Side-chain substitutions in a nanobody against ZapA

A phenylalanine stands out from a helix of the target, with leucines nearby, charged side chains on either side and a short loop close at hand. This is the modelled nanobody site on the cell division protein ZapA from Alphaproteobacteria. The structures and the effects of substitutions all come from computation, not from experiment.

The target sequence is: MAEVKIMVGGRQYAVHCRDGEEARLHQLAGMMSDRVNQVKTGSPGLTEVRQLLFAGLLLADTLSDKALEAPAPAAPAEPAAPPPPVDDPDTLAALAKLAERIEALGDSLAAQLSNA

The starting nanobody is: EVQLVESGGGLVQPGGSLTLSCAASGFTLSGYAMAWYRQAPGKKRELVAGISSRGRTRYMDSVKGRFTISRDNAKNSVYLQMNSLRAEDTAVYYCARLLSLYIDDEELIHWGQGTLVTVSS

Modelled complex:
Amino acid sequence: MAEVKIMVGGRQYAVHCRDGEEARLHQLAGMMSDRVNQVKTGSPGLTEVRQLLFAGLLLADTLSDKALEAPAPAAPAEPAAPPPPVDDPDTLAALAKLAERIEALGDSLAAQLSNA
Amino acid sequence: EVQLVESGGGLVQPGGSLTLSCAASGFTLSGYAMAWYRQAPGKKRELVAGISSRGRTRYMDSVKGRFTISRDNAKNSVYLQMNSLRAEDTAVYYCARLLSLYIDDEELIHWGQGTLVTVSS
Repeated sequence: MAEVKIMVGGRQYAVHCRDGEEARLHQLAGMMSDRVNQVKTGSPGLTEVRQLLFAGLLLADTLSDKALEAPAPAAPAEPAAPPPPVDDPDTLAALAKLAERIEALGDSLAAQLSNA
Repeated sequence: EVQLVESGGGLVQPGGSLTLSCAASGFTLSGYAMAWYRQAPGKKRELVAGISSRGRTRYMDSVKGRFTISRDNAKNSVYLQMNSLRAEDTAVYYCARLLSLYIDDEELIHWGQGTLVTVSS
């Protein structure tokens, strides 16, 4: 288990990582960093917290779109592929996995919140 | 420096057509949502049409079926085709860069200078 220094949007963050998972962590950090850089471009007055918030919303929006557009998985051939060679950091497959887990949690929460 | 430059505005008769263009510089268009807003004298600036980074479009009700927003990421440009123009479409039209169609925080919006569209007999 090691401390890894990841770069997100020009800032360095320390994360403890299981041995052998460092490359994946850097890959995920790159995906976040690209969104933070989008948020920062032309908007230099944003605080770190708001940069991360909006980056998270961009990623969540992407996940939500995929969930809505594929009631039957539009491309079942790529559910968890290794990092694809895409222009955006890293992997639609990794995002799809996260979306599936978030959707499962969201469905459970929606069922609970529908009591409100 | 993020810049948006509109062109294509002018005087047109009711029922006529205009195409507005927005040339972007200082950033790559392909990662952002883009929109056209308009502001008529004495009124609030309002969203006319938006297009997401993936090409999904949204229109205000009064222009739906008459206006078409499009993007050309290779030319770093956004367009608004306006057909069947009416007097109430008279306004200054602004190109805007948005982070997404769902986020309208003013600190994240970049505006062009605007182009005047006048629809008059």

Numbering is sequential along each chain and follows no antibody scheme. Each mutant is made from, and compared with, the baseline, meaning the best design so far.

We begin in the binder's CDR1 with Y32->N. The tyrosine lies against target Q38 and hydrogen-bonds to its backbone. If the binder takes this substitution, the complex is predicted to be less stable. No reliable pose emerges, but asparagine is probably too short to stand in for the ring and its hydroxyl.

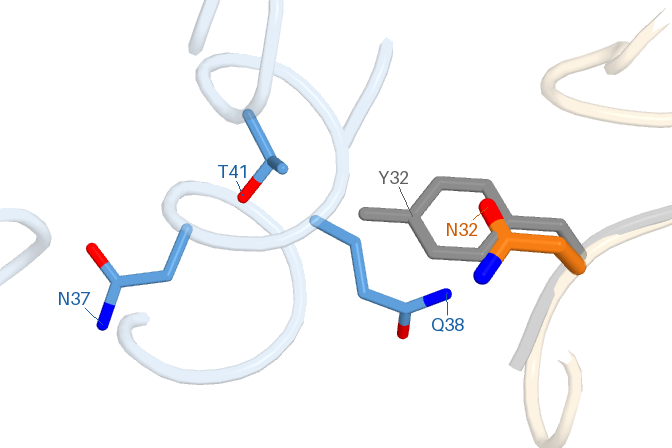
Y32->N is laid onto the earlier design's pose, with the old side chain gray, the new one orange, and target N37, Q38 and T41 blue. These views use one predicted model apiece and draw its polar contacts as dashes; the text counts only contacts that most of the models share.

Y32->K replaces the same ring on target Q38 with a long, charged side chain. When it enters the baseline, predicted binding weakens. The pose is again uncertain. Lysine has length and can donate a hydrogen bond, so the tyrosine's flat, rigid shape may matter too.

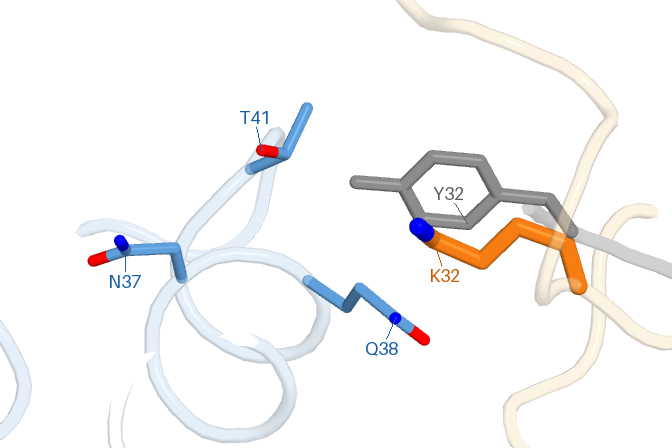
Y32->K is shown with target N37, Q38 and T41.

In CDR3, I103->N changes a residue that rests on target F54 and L57. The modelled complex is likely looser than the baseline's. This mutant cannot be placed with confidence, though an amide would plausibly lose water against those hydrophobic side chains and gain no hydrogen bond in return.

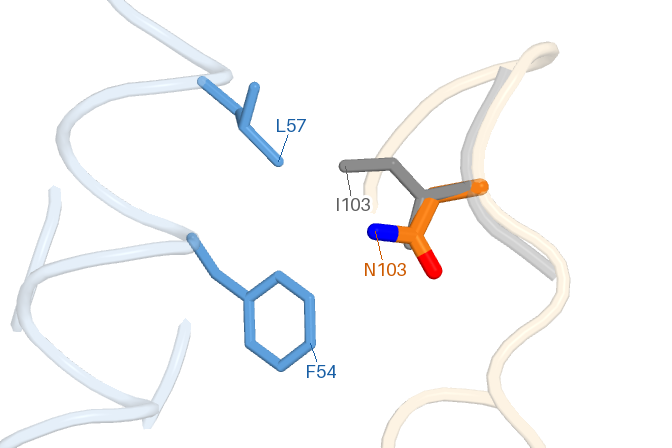
I103->N is laid onto the earlier design's pose beside target F54 and L57.

Further along CDR3, D105->W replaces an aspartate that forms a salt bridge with target R50 and touches F54. With tryptophan, the binder is expected to grip less well. There is no trustworthy pose to inspect, but the indole may be too bulky for this spot.

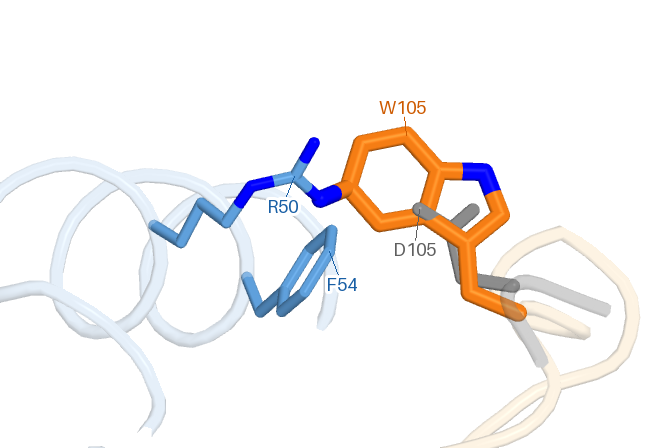
D105->W is shown with target R50 and F54.

L108->K alters a CDR3 leucine that nestles against target L46 and F54. Given this substitution, the complex is predicted to be far less stable. Its geometry is unresolved, and the likely cost is putting a charge against a hydrophobic patch.

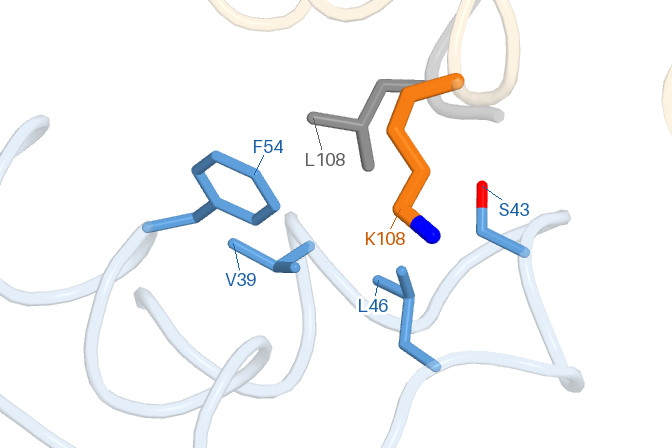
L108->K is laid onto the earlier design's pose among target V39, S43, L46 and F54.

D105->A trims the binder aspartate that meets target R50 and F54 down to a methyl group. Computed binding is essentially unchanged, and the starting design remains the baseline. The pose shifts, the alanine makes no lasting contact, and binder E107 loses its backbone hydrogen bond to target S43. The aspartate's salt bridge seems dispensable, although the shift clouds the comparison.

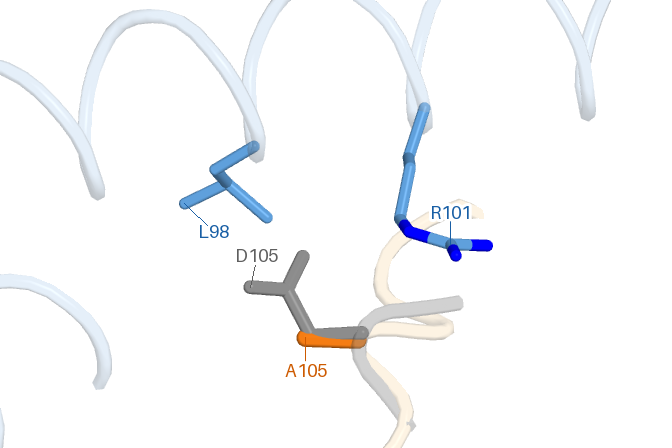
D105->A is shown with the old binder laid onto the new pose, near target L98 and R101.

S100->L changes a CDR3 serine that only grazes target D61. The modelled complex is likely tighter, and this mutant becomes the baseline. The leucine lies across target L57, L58 and D61, and binder Y102 gains a hydrogen bond to D61. Meanwhile binder I103 loses touch with target L57, and binder D105 with target F54. Covering hydrophobic surface that serine could not reach probably outweighs those losses.

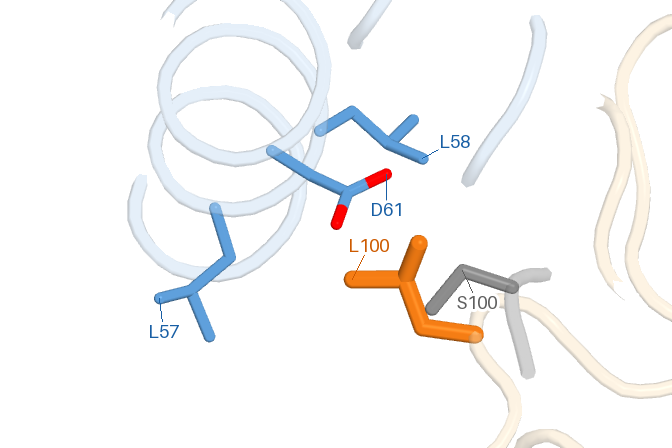
S100->L is shown with target L57, L58 and D61.

Next door, L99->M replaces a leucine seated among target V39, F54 and L58. With methionine, the predicted grip is worse. The new side chain keeps V39 and L58 but loses F54, which suggests that leucine's branched shape fills this space better than a straight chain does.

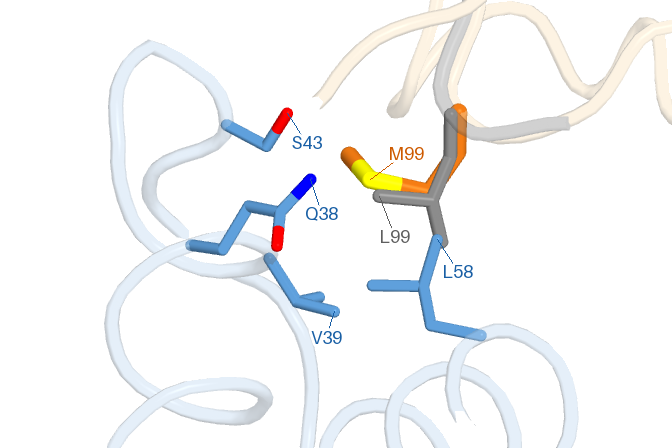
L99->M is shown with the old binder laid onto the new pose, among target Q38, V39, S43 and L58.

D105->Y returns to the binder aspartate, whose contact is now just the salt bridge to target R50. If the binder acquires tyrosine here, the complex is expected to be less stable. The tyrosine hydrogen-bonds to R50 and leans on target F54, yet this is not enough. Since alanine is tolerated and tryptophan is not, aromatic bulk is a likelier problem than loss of charge alone.

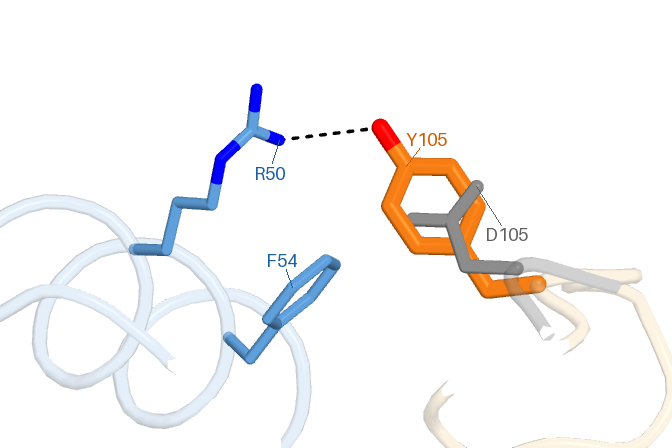
D105->Y is shown with target R50 and F54.

L99->H puts an imidazole where the binder's leucine meets target V39, F54 and L58. On its introduction, predicted binding is greatly weakened. No dependable pose is found. A polar ring probably matches this greasy hollow in neither shape nor chemistry, whereas methionine at least keeps the chemistry.

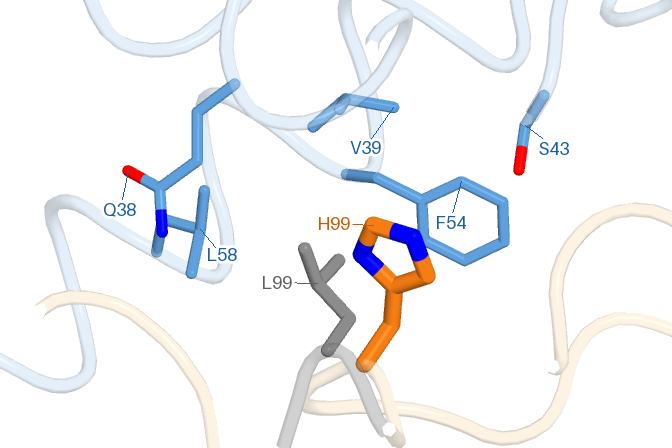
L99->H is laid onto the earlier design's pose among target Q38, V39, S43, F54 and L58.

Back in CDR1, G31->R adds a side chain where glycine offers a backbone hydrogen bond to target Q38. The computed complex is likely tighter, so the arginine joins L100 in the baseline. The backbone bond survives, while the side chain runs along Q38, hydrogen-bonds to it and forms a salt bridge with target D34. These gains apparently outweigh the nearby positive charge of target R35.

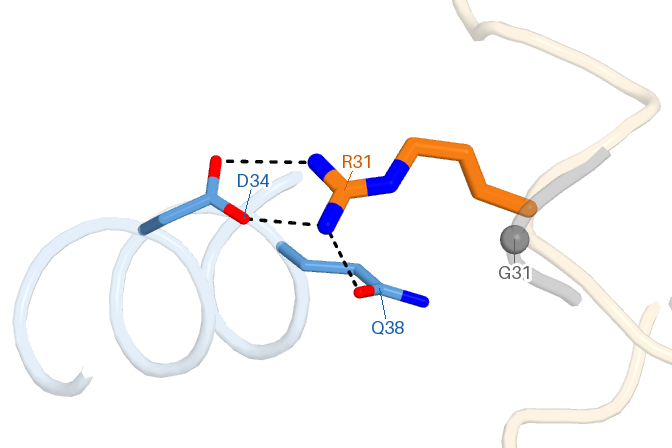
G31->R is shown with target D34 and Q38.

Y32->H offers a smaller ring in place of the binder tyrosine that covers target Q38 and bonds to its backbone. With histidine, the binder is predicted to hold on less well. The ring still meets Q38 but the hydrogen bond is gone, so an aromatic ring alone seems insufficient.

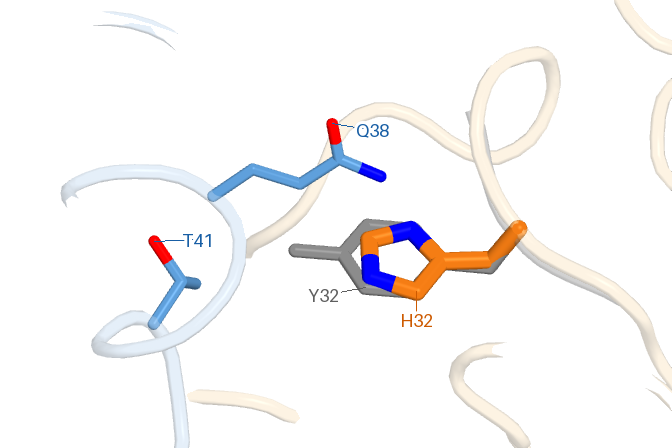
Y32->H is shown with target Q38 and T41.

R31->F exchanges the binder arginine that engages target D34 and Q38 for a phenyl ring. With this change in place, the complex is predicted to be less stable. Phenylalanine keeps the backbone bond and still lies against Q38, but loses the salt bridge and the side-chain hydrogen bond. Arginine's advantage therefore seems to come from its polar contacts more than from its size.

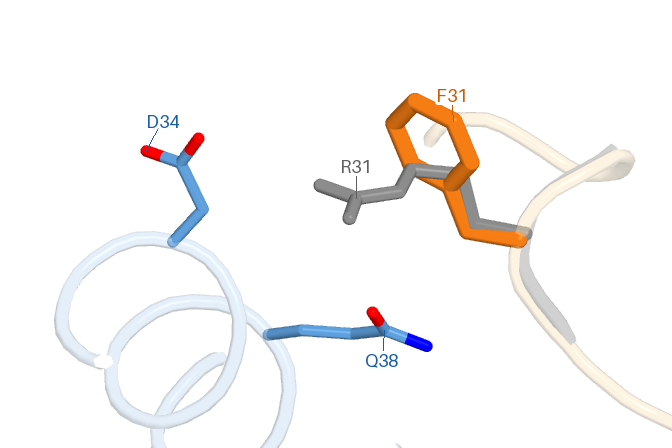
R31->F is shown with target D34 and Q38.

At the end of CDR3, H110->Q changes a histidine that sits against G42 in the target's loop and hydrogen-bonds to its backbone. The substitution leaves computed binding much as it was, and it is not carried forward. Glutamine makes the same contacts, so the ring appears unnecessary.

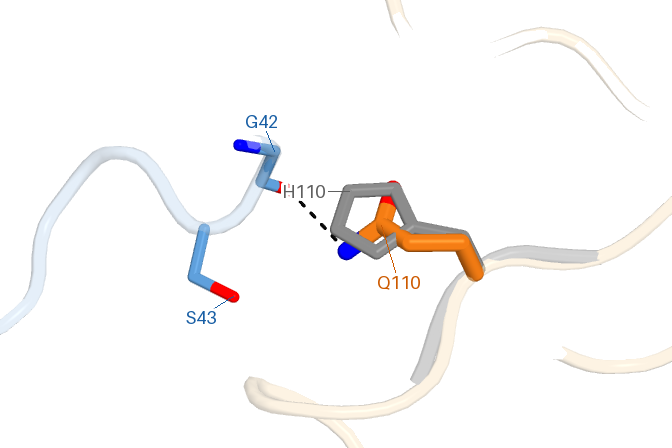
H110->Q is shown with the old binder laid onto the new pose, beside target G42 and S43.

Y32->T keeps a hydroxyl but removes the ring with which the binder lies on target Q38 and reaches its backbone. The modelled complex is likely far looser than the baseline's. Threonine hardly reaches Q38. Taken together, the mutants here suggest that tyrosine works by both covering Q38 and holding its hydroxyl at the distance needed.

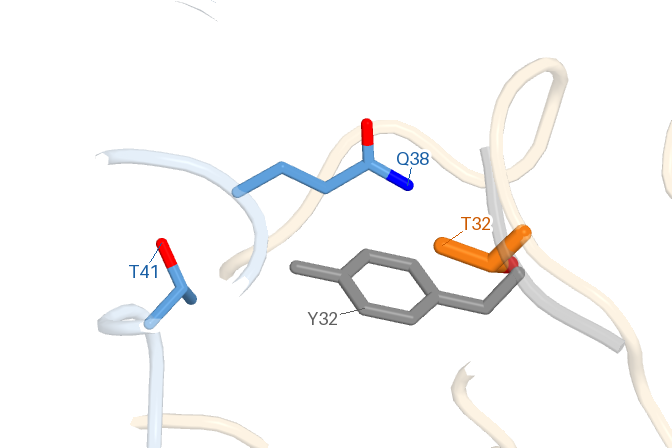
Y32->T is shown with target Q38 and T41.

H110->N puts a short amide in place of the binder histidine that touches and hydrogen-bonds to target G42. With asparagine, the binder is expected to grip better, and this mutant becomes the baseline. Its contacts match those of histidine and glutamine, so they do not explain the gain.

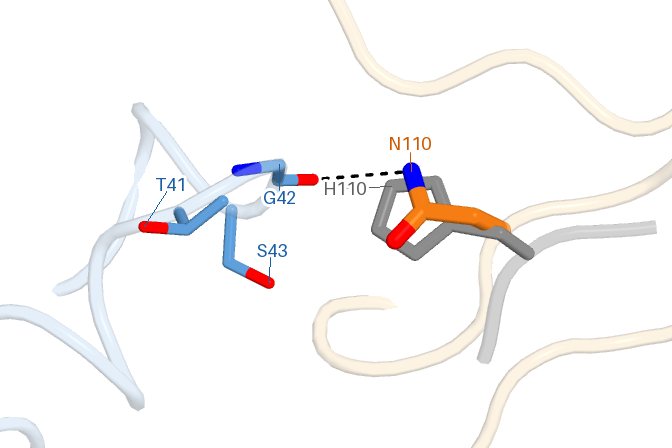
H110->N is shown with target T41, G42 and S43.

In CDR2, R56->N replaces an arginine that forms a salt bridge with target D65. If the binder takes it, the complex is predicted to be about as stable as before, and the baseline keeps its arginine. Asparagine finds no consistent partner. The bridge may add little because binder R54 also pairs with D65.

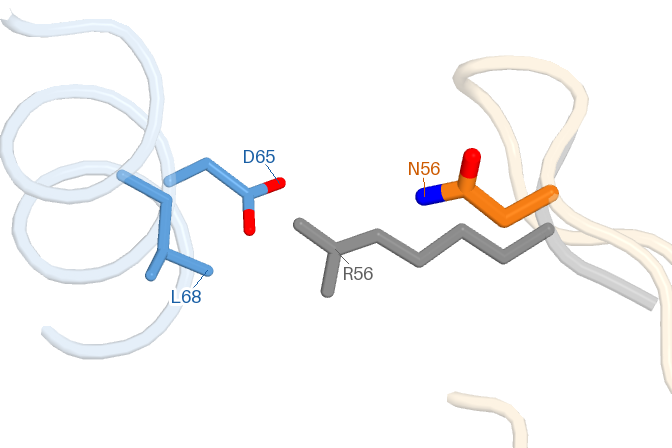
R56->N is shown with target D65 and L68.

L108->N swaps the binder leucine on target L46 and F54 for a neutral polar residue. When it is introduced, predicted binding weakens. Asparagine keeps F54 but loses L46, and binder N110 no longer rests against target G42. Along with the lysine result, this points to a need for hydrophobic bulk here.

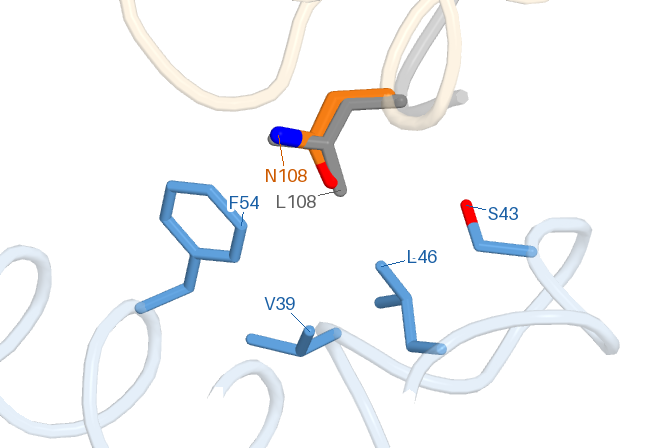
L108->N is shown with target V39, S43, L46 and F54.

L100->M changes the binder leucine spanning target L57, L58 and D61. The modelled complex is likely no different in strength from the baseline's, so leucine stays. Methionine covers the same residues, although binder R56 loses its salt bridge to target D65. This position seems less particular about shape than position 99.

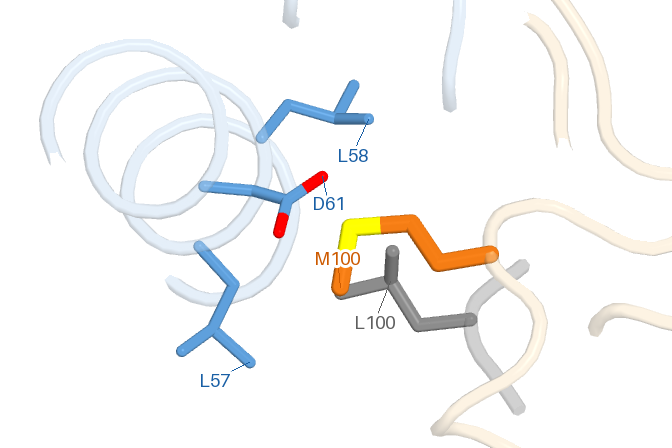
L100->M is shown with target L57, L58 and D61.

The best design overall carries G31->R, S100->L and H110->N. It is predicted to bind far better than the start, and its interface is modelled with moderate confidence.

Its sequence is: EVQLVESGGGLVQPGGSLTLSCAASGFTLSRYAMAWYRQAPGKKRELVAGISSRGRTRYMDSVKGRFTISRDNAKNSVYLQMNSLRAEDTAVYYCARLLLLYIDDEELINWGQGTLVTVSS

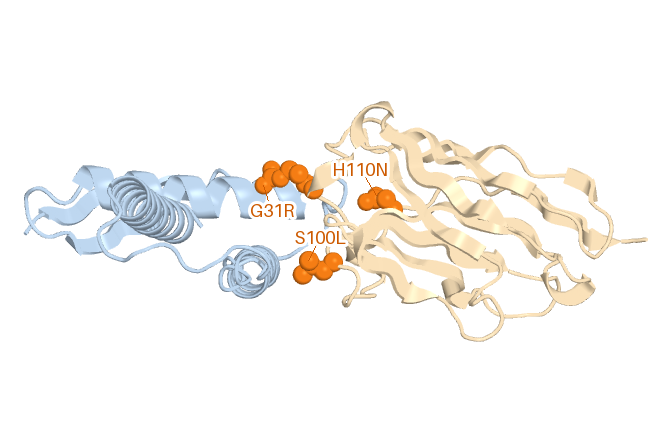
The whole final complex is shown with the target pale blue, the binder pale orange, and the side chains that differ from the start as orange spheres.

The predictions favor a binder whose CDR3 covers target V39, L46, F54, L57 and L58 with aliphatic side chains: leucine at 99 and 108, isoleucine at 103, and leucine or methionine at 100. Around that core they favor well-placed polar groups, with binder Y32 on target Q38, binder R31 reaching target D34 and Q38, and binder N110 against target G42. The salt bridges from binder R56 and D105 each appear less important. The things to avoid are polar or charged residues in the binder's hydrophobic core, methionine at 99, large aromatics at 105, and replacements at 31 or 32 that give up their side-chain hydrogen bonds.